A binder for this site on a bacterial GH26 domain-containing protein faced a mixed chemical problem. The strands and loops there placed oily side chains among lysines, arginines and acidic residues. Covering oily groups is generally favorable, but taking water away from a charge is costly unless a polar partner replaces it.

The target sequence was: MLWDIDRNQEIGTIPHPDGWKALSERLDPAEFQAIIDELNSKIDGSKIQTSSWMPGADWTGTAYQAIYEKAARFDTQLAAKLFGLMVWYTFMQRDEYWAFGRFEKDGVPIEGLTYFRVDP

The starting binder, a 119-residue nanobody, was: QVQLQESGGGLVQAGGSLRLSCAASGSISIMNLLGWYRQAPGKLRELVAAILSDGATGYADSVKGRFTISRDNAKNTVYLQMNSLKAEDTAVYYCNAWRNTSTSNYDYWGQGTQVTVSS

The predicted pose of the binder on its target:
């Protein structure tokens, strides 16, 4: 579950509805599920994840390649945004509580959202 | 096994400062996350500040500009400098160190230190 710390409540919405529509319409159900499974394998047992670090630099041969080729139609910037939406959705569907924020290094925001546990 | 021990909590007036320390019994340089969490009555335990393995830092919006996390790897110690304290900062503060290896997930917690901010 994604948690809004400031409102003390669960987040039940996906931002960028056009991007989410592209993911849901252009990916086969098996491709969509393979991405979710791969993301969950990286999240399981962790306390913190930064979305830009999860796929690595090279998506070739990974489940994430379908985001680039099919959902984003070879648009690299759109693919990064759509990957971020898949990560957001994956955290929403988990049983444990996760908040999120933008971390910085040397005064510069790092790429992607950082998700972290907020359990009681 | 790594043990964490917080110190530096206490009672302070609003607008004041405190510095929390977290002494580790083992190396902190290998941790994927070093952080401070807090829990007030009736709320979830929330991240206050964290340092990631690559040196990136993050803060809860409610403490940005007022709190600073730092570490001293030679002393195996994590710090939280808390300035311009407010009543809403009253909580138990927990030090956390987390490490994930290919075979194991290690999650170390301190016992907590009370911070009370009087108005």
């Amino acid at each position: 579950m994604l948690w809004d710390i400031d409102r003390n409540q669960e987040i039940g919405t996906i931002p960028h509805p056009d991007g989410w529509k592209a993911l849901s319409e252009r990916l086969d159900p098996a491709e969509f599920q393979a991405i979710i499974d791969e993301l969950n394998s990286k999240i399981d047992g962790s306390k913190i994840q930064t979305s830009s670090w999860m796929p690595g630099a090279d998506w070739t041969g990974t489940a994430y390649q379908a985001i680039y080729e099919k959902a984003a139609r070879f648009d690299t910037q759109l693919a990064a945004k759509l990957f971020g939406l898949m990560v957001w959705y994956t955290f929403m569907q988990r049983d444990e509580y996760w908040a999120f924020g933008r971390f910085e290094k040397d005064g510069v925001p790092i790429e992607g959202l950082t998700y972290f546990r907020v359990d009681p | 096994q790594v043990q964490l021990q917080e110190s530096g909590g206490g009672l302070v007036q609003a607008g004041g400062s405190l510095r929390l320390s977290c002494a580790a019994s083992g190396s902190i340089s290998i941790m994927n996350l070093l952080g401070w969490y807090r829990q007030a009555p009736g709320k979830l335990r929330e991240l206050v500040a964290a340092i990631l393995s690559d040196g990136a830092t993050g803060y809860a919006d409610s403490v940005k500009g007022r709190f600073t996390i730092s570490r001293d790897n030679a002393k195996n110690t994590v710090y939280l400098q808390m300035n311009s304290l407010k009543a809403e900062d009253t909580a138990v503060y927990y030090c956390n160190a987390w490490r994930n290896t290919s075979t194991s997930n290690y999650d170390y917690w301190g016992q907590g230190t009370q911070v009370t901010v009087s108005s």

Every structure and outcome here came from computational prediction, and none was confirmed by experiment. Residues were numbered sequentially along each chain, without an antibody numbering scheme. Each round mutated the parent sequence, meaning the best binder so far, within its variable loops, CDR1, CDR2 and CDR3.

## Round 1: I30R/G58Y

Judged against the parent sequence, the I30R/G58Y variant's predicted hold on the target was neither firmer nor looser. Position 30 in CDR1 made no lasting contact with either side chain. In CDR2, G58 had only grazed target F103, whereas tyrosine lay against target G101, F103 and F116. The added contact brought no evident benefit, and neither mutation was kept.

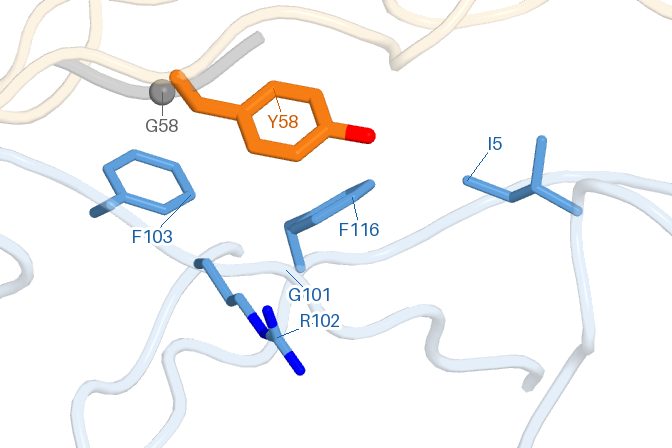
G58Y is shown near target G101, F103 and F116, with the old side chain gray, the new one orange and target residues blue. Dashes in these pictures mark polar contacts in a single prediction; the text follows the consensus of the predictions, so the two can differ.

## Round 2: G58Q

The G58Q mutant looked like a step backward in the prediction. Glycine's light touch on target F103 gave way to a binder that could not be placed reliably. A polar amide may have suited that aromatic neighborhood poorly, and the parent sequence stood.

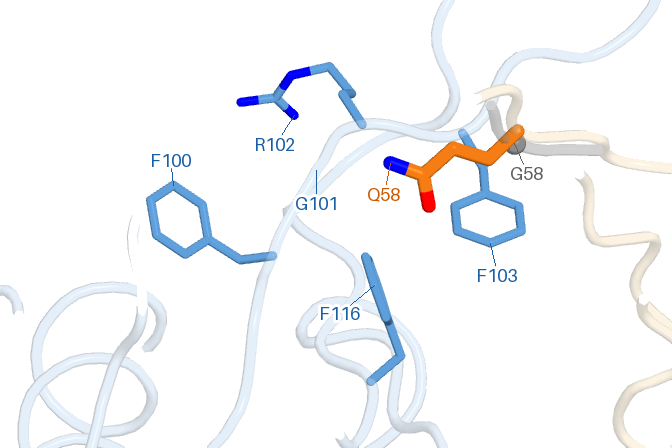
G58Q is shown with target G101, R102, F103 and F116.

## Round 3: G58E/D107K

For G58E/D107K, predicted affinity declined from the parent sequence. D107 in CDR3 had formed a salt bridge, a pairing of opposite charges, with target K47. Lysine there could have repelled that partner, while E58 could have brought a charge against target F103. With no dependable structure and two mutations, the cause stayed open, and both were dropped.

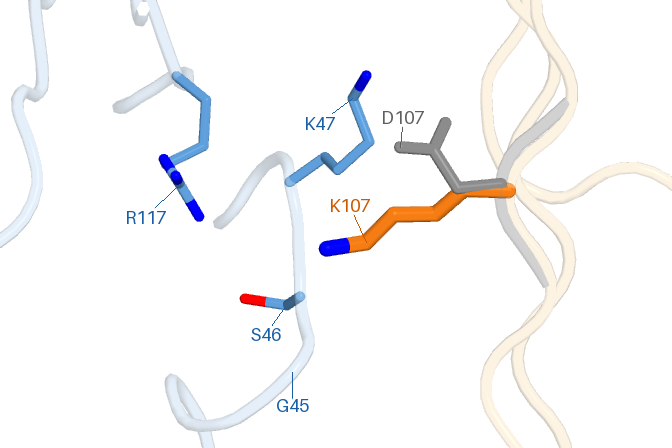
D107K is shown near target K47 and R117, with the variant laid onto the earlier design's pose.

## Round 4: L33F/A50G

The modelled grip of L33F/A50G matched that of the parent sequence, which stayed in place. Position 33 in CDR1 rested on target I48 as either leucine or phenylalanine. In CDR2, removing the A50 methyl group left little contact with target F103. Either both changes mattered little or their effects cancelled.

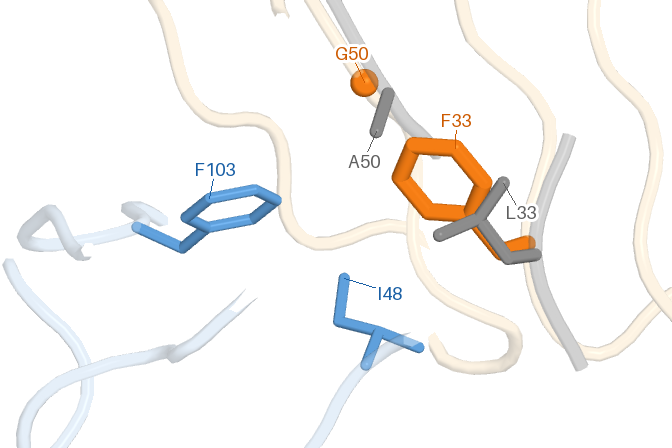
L33F/A50G is shown with target I48 and F103.

## Round 5: N96S/W98S

N96S/W98S looked like a wash in the model and was not kept. In CDR3, N96 had hydrogen-bonded to target K47, and W98 had covered target S46, K47 and I48. Both serines scarcely reached that lysine. Among other rearrangements, binder W109 settled against it, perhaps offsetting the loss of the large ring.

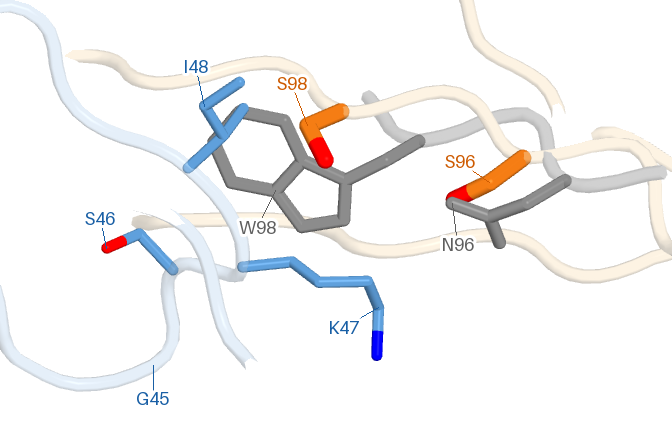
N96S/W98S is shown with target G45, S46, K47 and I48.

## Round 6: L52E

With L52E, expected affinity fell below that of the parent sequence. This CDR2 leucine had nestled against target I48, W53 and F103, while the glutamate variant had no trustworthy placement. Burying a carboxylate among those nonpolar groups was probably costly, and leucine stayed.

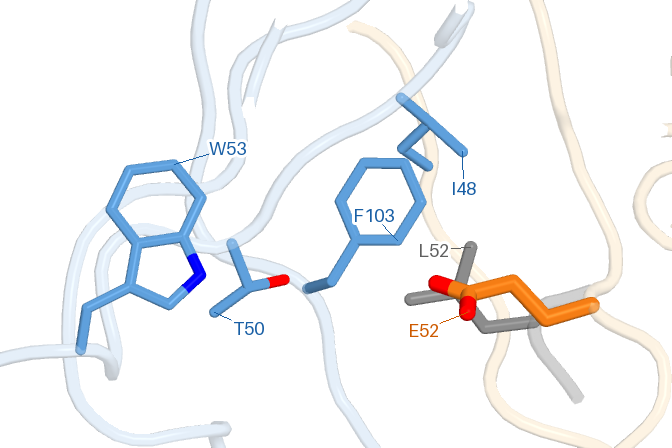
L52E is shown with target I48, T50, W53 and F103.

## Round 7: N105R

The N105R variant was predicted to hold the target about as firmly as the parent sequence. Both asparagine and arginine at this CDR3 position hydrogen-bonded to the backbone of target G45, and arginine also leaned on that residue. The longer side chain apparently did much the same job, and it was not adopted.

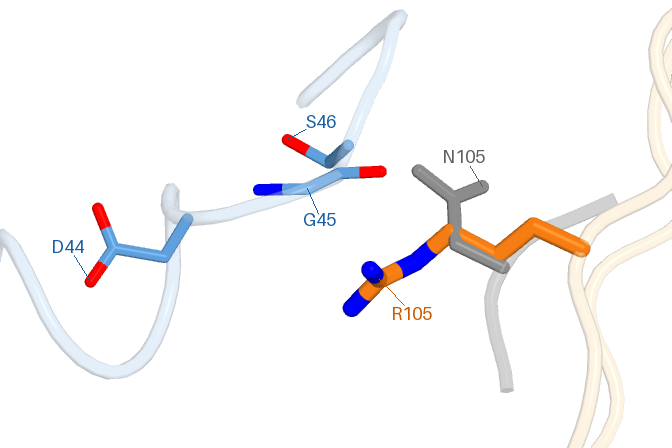
N105R is shown with target D44, G45 and S46.

## Round 8: A56Y/G58S

As modelled, A56Y/G58S looked like a setback and was discarded. In CDR2, A56 had brushed target E104, K105 and I110, and G58 had brushed target F103. The variant's position on the target was uncertain, so crowding by tyrosine and the polarity of serine both remained possible causes.

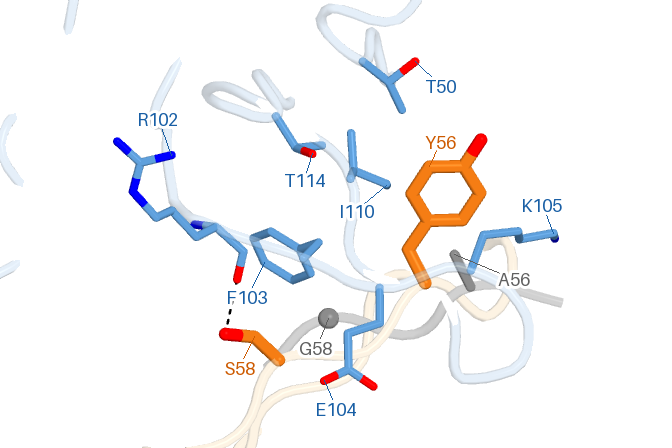
A56Y/G58S is shown with target F103, E104, K105 and I110.

## Round 9: L33E

For L33E, computed affinity improved over the parent sequence. The CDR1 glutamate lay against target I48, just as leucine had. Elsewhere, binder W98 gained contact with target G45, while binder N105 lost its hydrogen bond there. These contacts did not explain the gain, although longer-range attraction to target K47 might have contributed. L33E was carried forward.

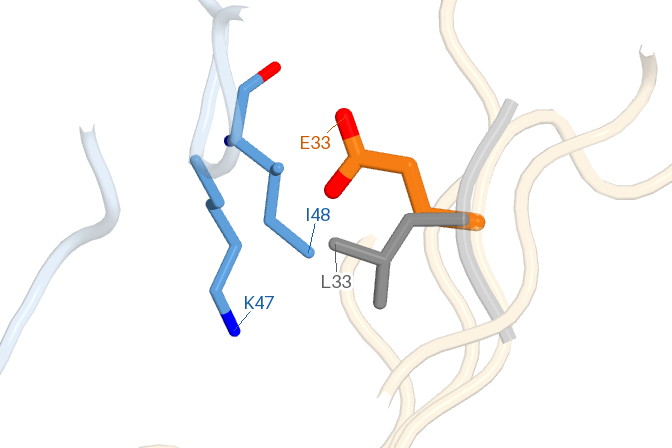
L33E is shown with target K47 and I48.

## Round 10: A56G/G58L

Judged against the parent sequence, A56G/G58L had a far firmer predicted hold. Position 56 remained at the fringe of the interface, but L58 pressed on target F103 and K105, where glycine had offered almost nothing. Leucine plausibly suited both the aromatic ring and the hydrocarbon stem of the lysine.

The binder also shifted. Its K43 formed a salt bridge with target D6, its E46 met target F116, and its L52 reached target K105. Binder A50 and L52 left target F103, and binder T57 lost a backbone hydrogen bond to target E104. Neither mutation could take sole credit, and both joined E33 in the parent sequence.

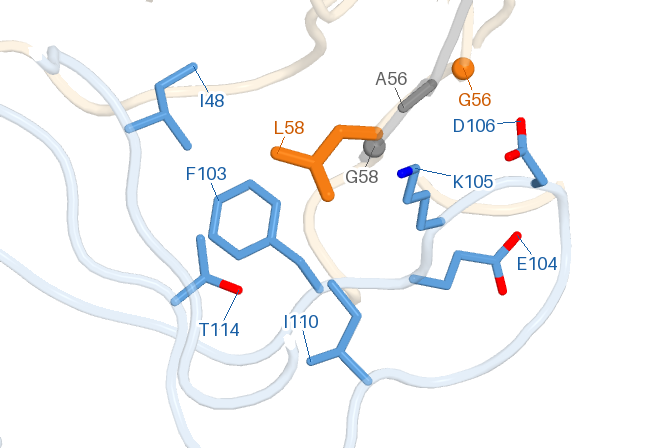
A56G/G58L is shown near target F103, K105 and D106, with the old binder laid onto the new pose.

## Round 11: E33L/D107E

E33L/D107E looked like a large step backward in the prediction and was dropped. The binder sat differently, with its residue 33 moving from target I48 to target F103 and F116. Binder D107 had paired with target K47, whereas E107 lay near the like charge of target D119. That possible repulsion could have been a consequence of the move, and this round could not separate the mutations.

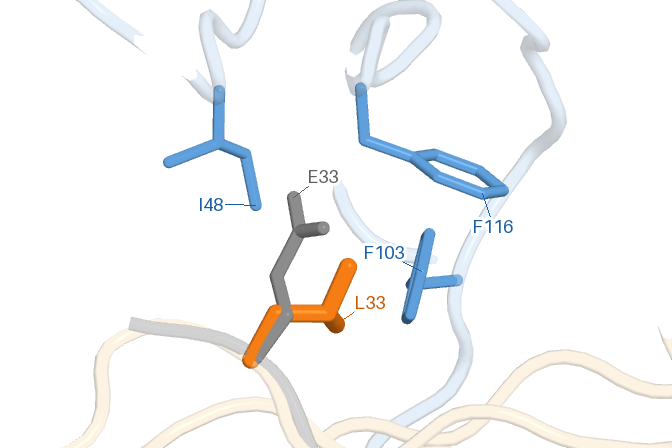
E33L is shown near target I48, F103 and F116, with the old binder laid onto the new pose.

## Round 12: M31F/W98Y

With M31F/W98Y, predicted affinity did not depart from the parent sequence, which was retained. Position 31 in CDR1 had no steady partner before or after. Y98 reproduced tryptophan's hydrogen bond to the target G45 backbone and its contact with target S46 and K47, suggesting that either ring could serve. A new hydrogen bond from binder N100 to that same backbone brought no evident advantage.

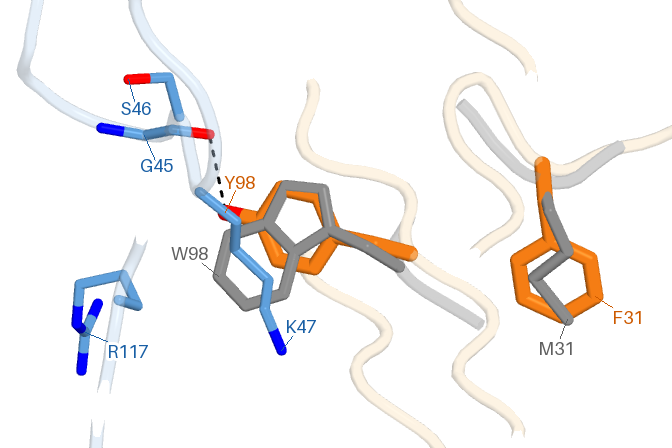
M31F/W98Y is shown with target G45, S46, K47 and R117.

## Round 13: E33L

With E33L alone, the modelled hold was far looser than that of the parent sequence. Binder residue 33 again left target I48 for target F103 and F116 in a different binding arrangement, so D107E was not needed for a loss like that in round 11. Glutamate, which was kept, may have helped by disfavoring an alternative placement in which leucine could settle on those rings.

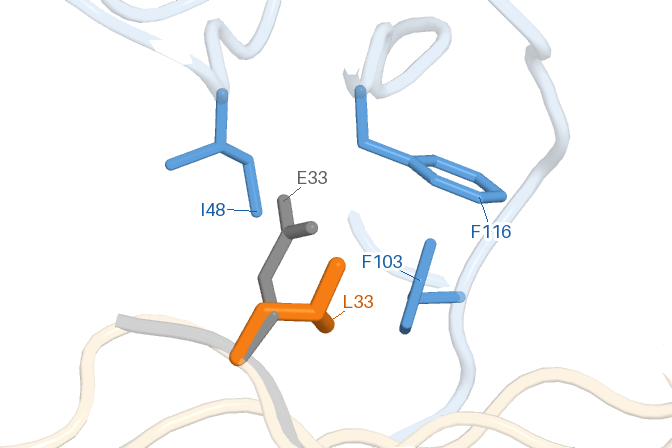
E33L is shown with target I48, F103 and F116, the old binder overlaid on the new pose.

## Round 14: L58F/N96R

Frankly, L58F/N96R looked like a major setback in the model, and it was discarded. Binder F58 kept contact with target K105 but exchanged target F103 for I110. Binder R96 touched target K47, as asparagine had, and gained a salt bridge to target D119 and a hydrogen bond to the target R117 backbone. However, it also brought positive charge close to target K47 and R117, and the bridge from binder K43 to target D6 disappeared. Repulsion, a poorly fitting ring or both may have outweighed the new bonds.

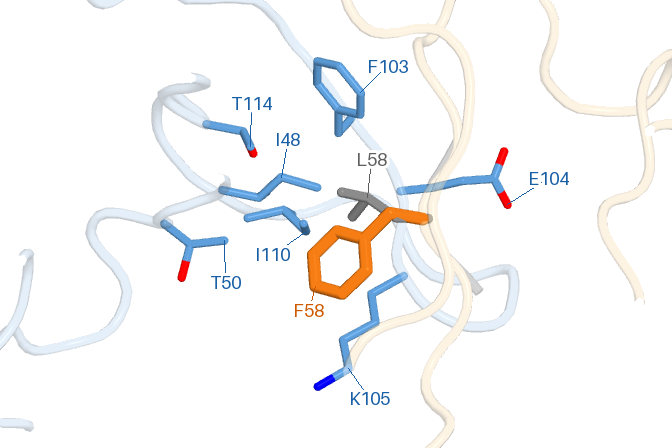
L58F is shown with target F103, K105 and I110.

## Round 15: D54Y/W98E

For D54Y/W98E, expected affinity dropped steeply from the parent sequence, and neither mutation was kept. D54 in CDR2 had formed a salt bridge with target K105, whereas tyrosine merely skimmed target I48. Binder E98 still touched target K47 but lost tryptophan's contacts with target G45 and S46, and binder L58 came away from target F103. The earlier tolerance of serine at 98 hinted that the lost salt bridge mattered, although that result came from a different parent sequence and did not test a charge.

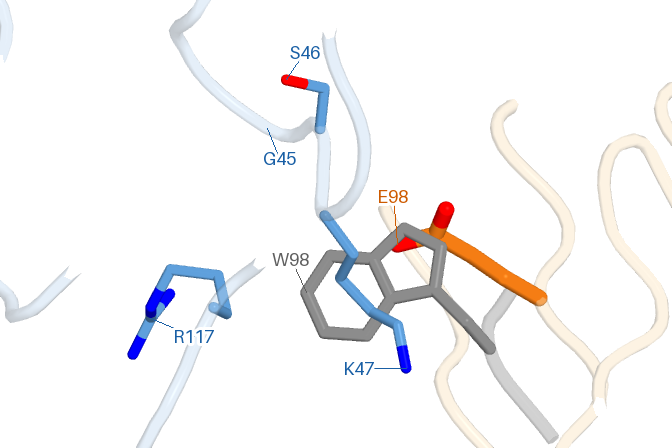
W98E is shown with target G45, S46, K47 and R117.

## Round 16: G56N/L58A

The G56N/L58A variant's predicted hold was looser than that of the parent sequence, which stood. Where glycine had made little contact, binder N56 touched target W53 and hydrogen-bonded to target K105. Binder A58, however, lost leucine's close fit against target F103 and K105, and the salt bridge to target D6 also went. The new hydrogen bond apparently could not repay those losses.

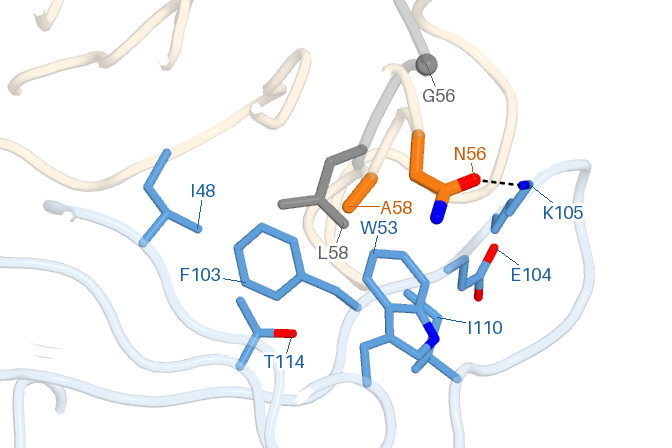
G56N/L58A is shown with target W53, F103, E104 and K105.

## What the predictions favored

The best design was the round 10 sequence, L33E/A56G/G58L, with a confidently modelled interface and far better predicted binding than the start.

Its sequence was: QVQLQESGGGLVQAGGSLRLSCAASGSISIMNELGWYRQAPGKLRELVAAILSDGGTLYADSVKGRFTISRDNAKNTVYLQMNSLKAEDTAVYYCNAWRNTSTSNYDYWGQGTQVTVSS

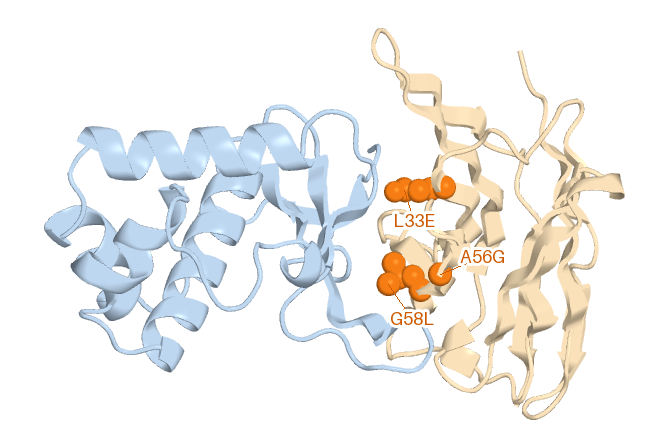
The whole final complex is shown with the target pale blue, the binder pale orange and the L33E/A56G/G58L side chains as orange spheres.

The predictions favored a nonpolar center flanked by complementary charges. In CDR2, that meant leucine at 58 against target F103 and K105, together with glycine at 56, and a nonpolar residue at 52. In CDR1, glutamate at 33 was the only gain isolated by a single mutation, though its mechanism remained uncertain. Binder D54 and D107 supplied acidic partners for target K105 and K47, respectively, and either tryptophan or tyrosine served at binder position 98.

Unmutated positions also carried the modelled interface. Framework L44 lay on target W3, V118 and P120, framework L47 covered target I48, F103 and F116, and framework K43 paired with target D6. Binder T57, Y59 and D61 made backbone hydrogen bonds with target D106, E104 and R102, respectively.

The predictions disfavored glutamate at binder position 52, glutamine at 58 and a return to leucine at 33. Less certainly, because the mutations came in pairs, they argued against other polar residues or alanine at 58, removing the acids at 54 and 107, and placing positive charge at 96 or 107 beside target K47. Extra contacts alone were a poor guide, and the favored design covered the target's oily patch while giving the neighboring lysines acidic partners.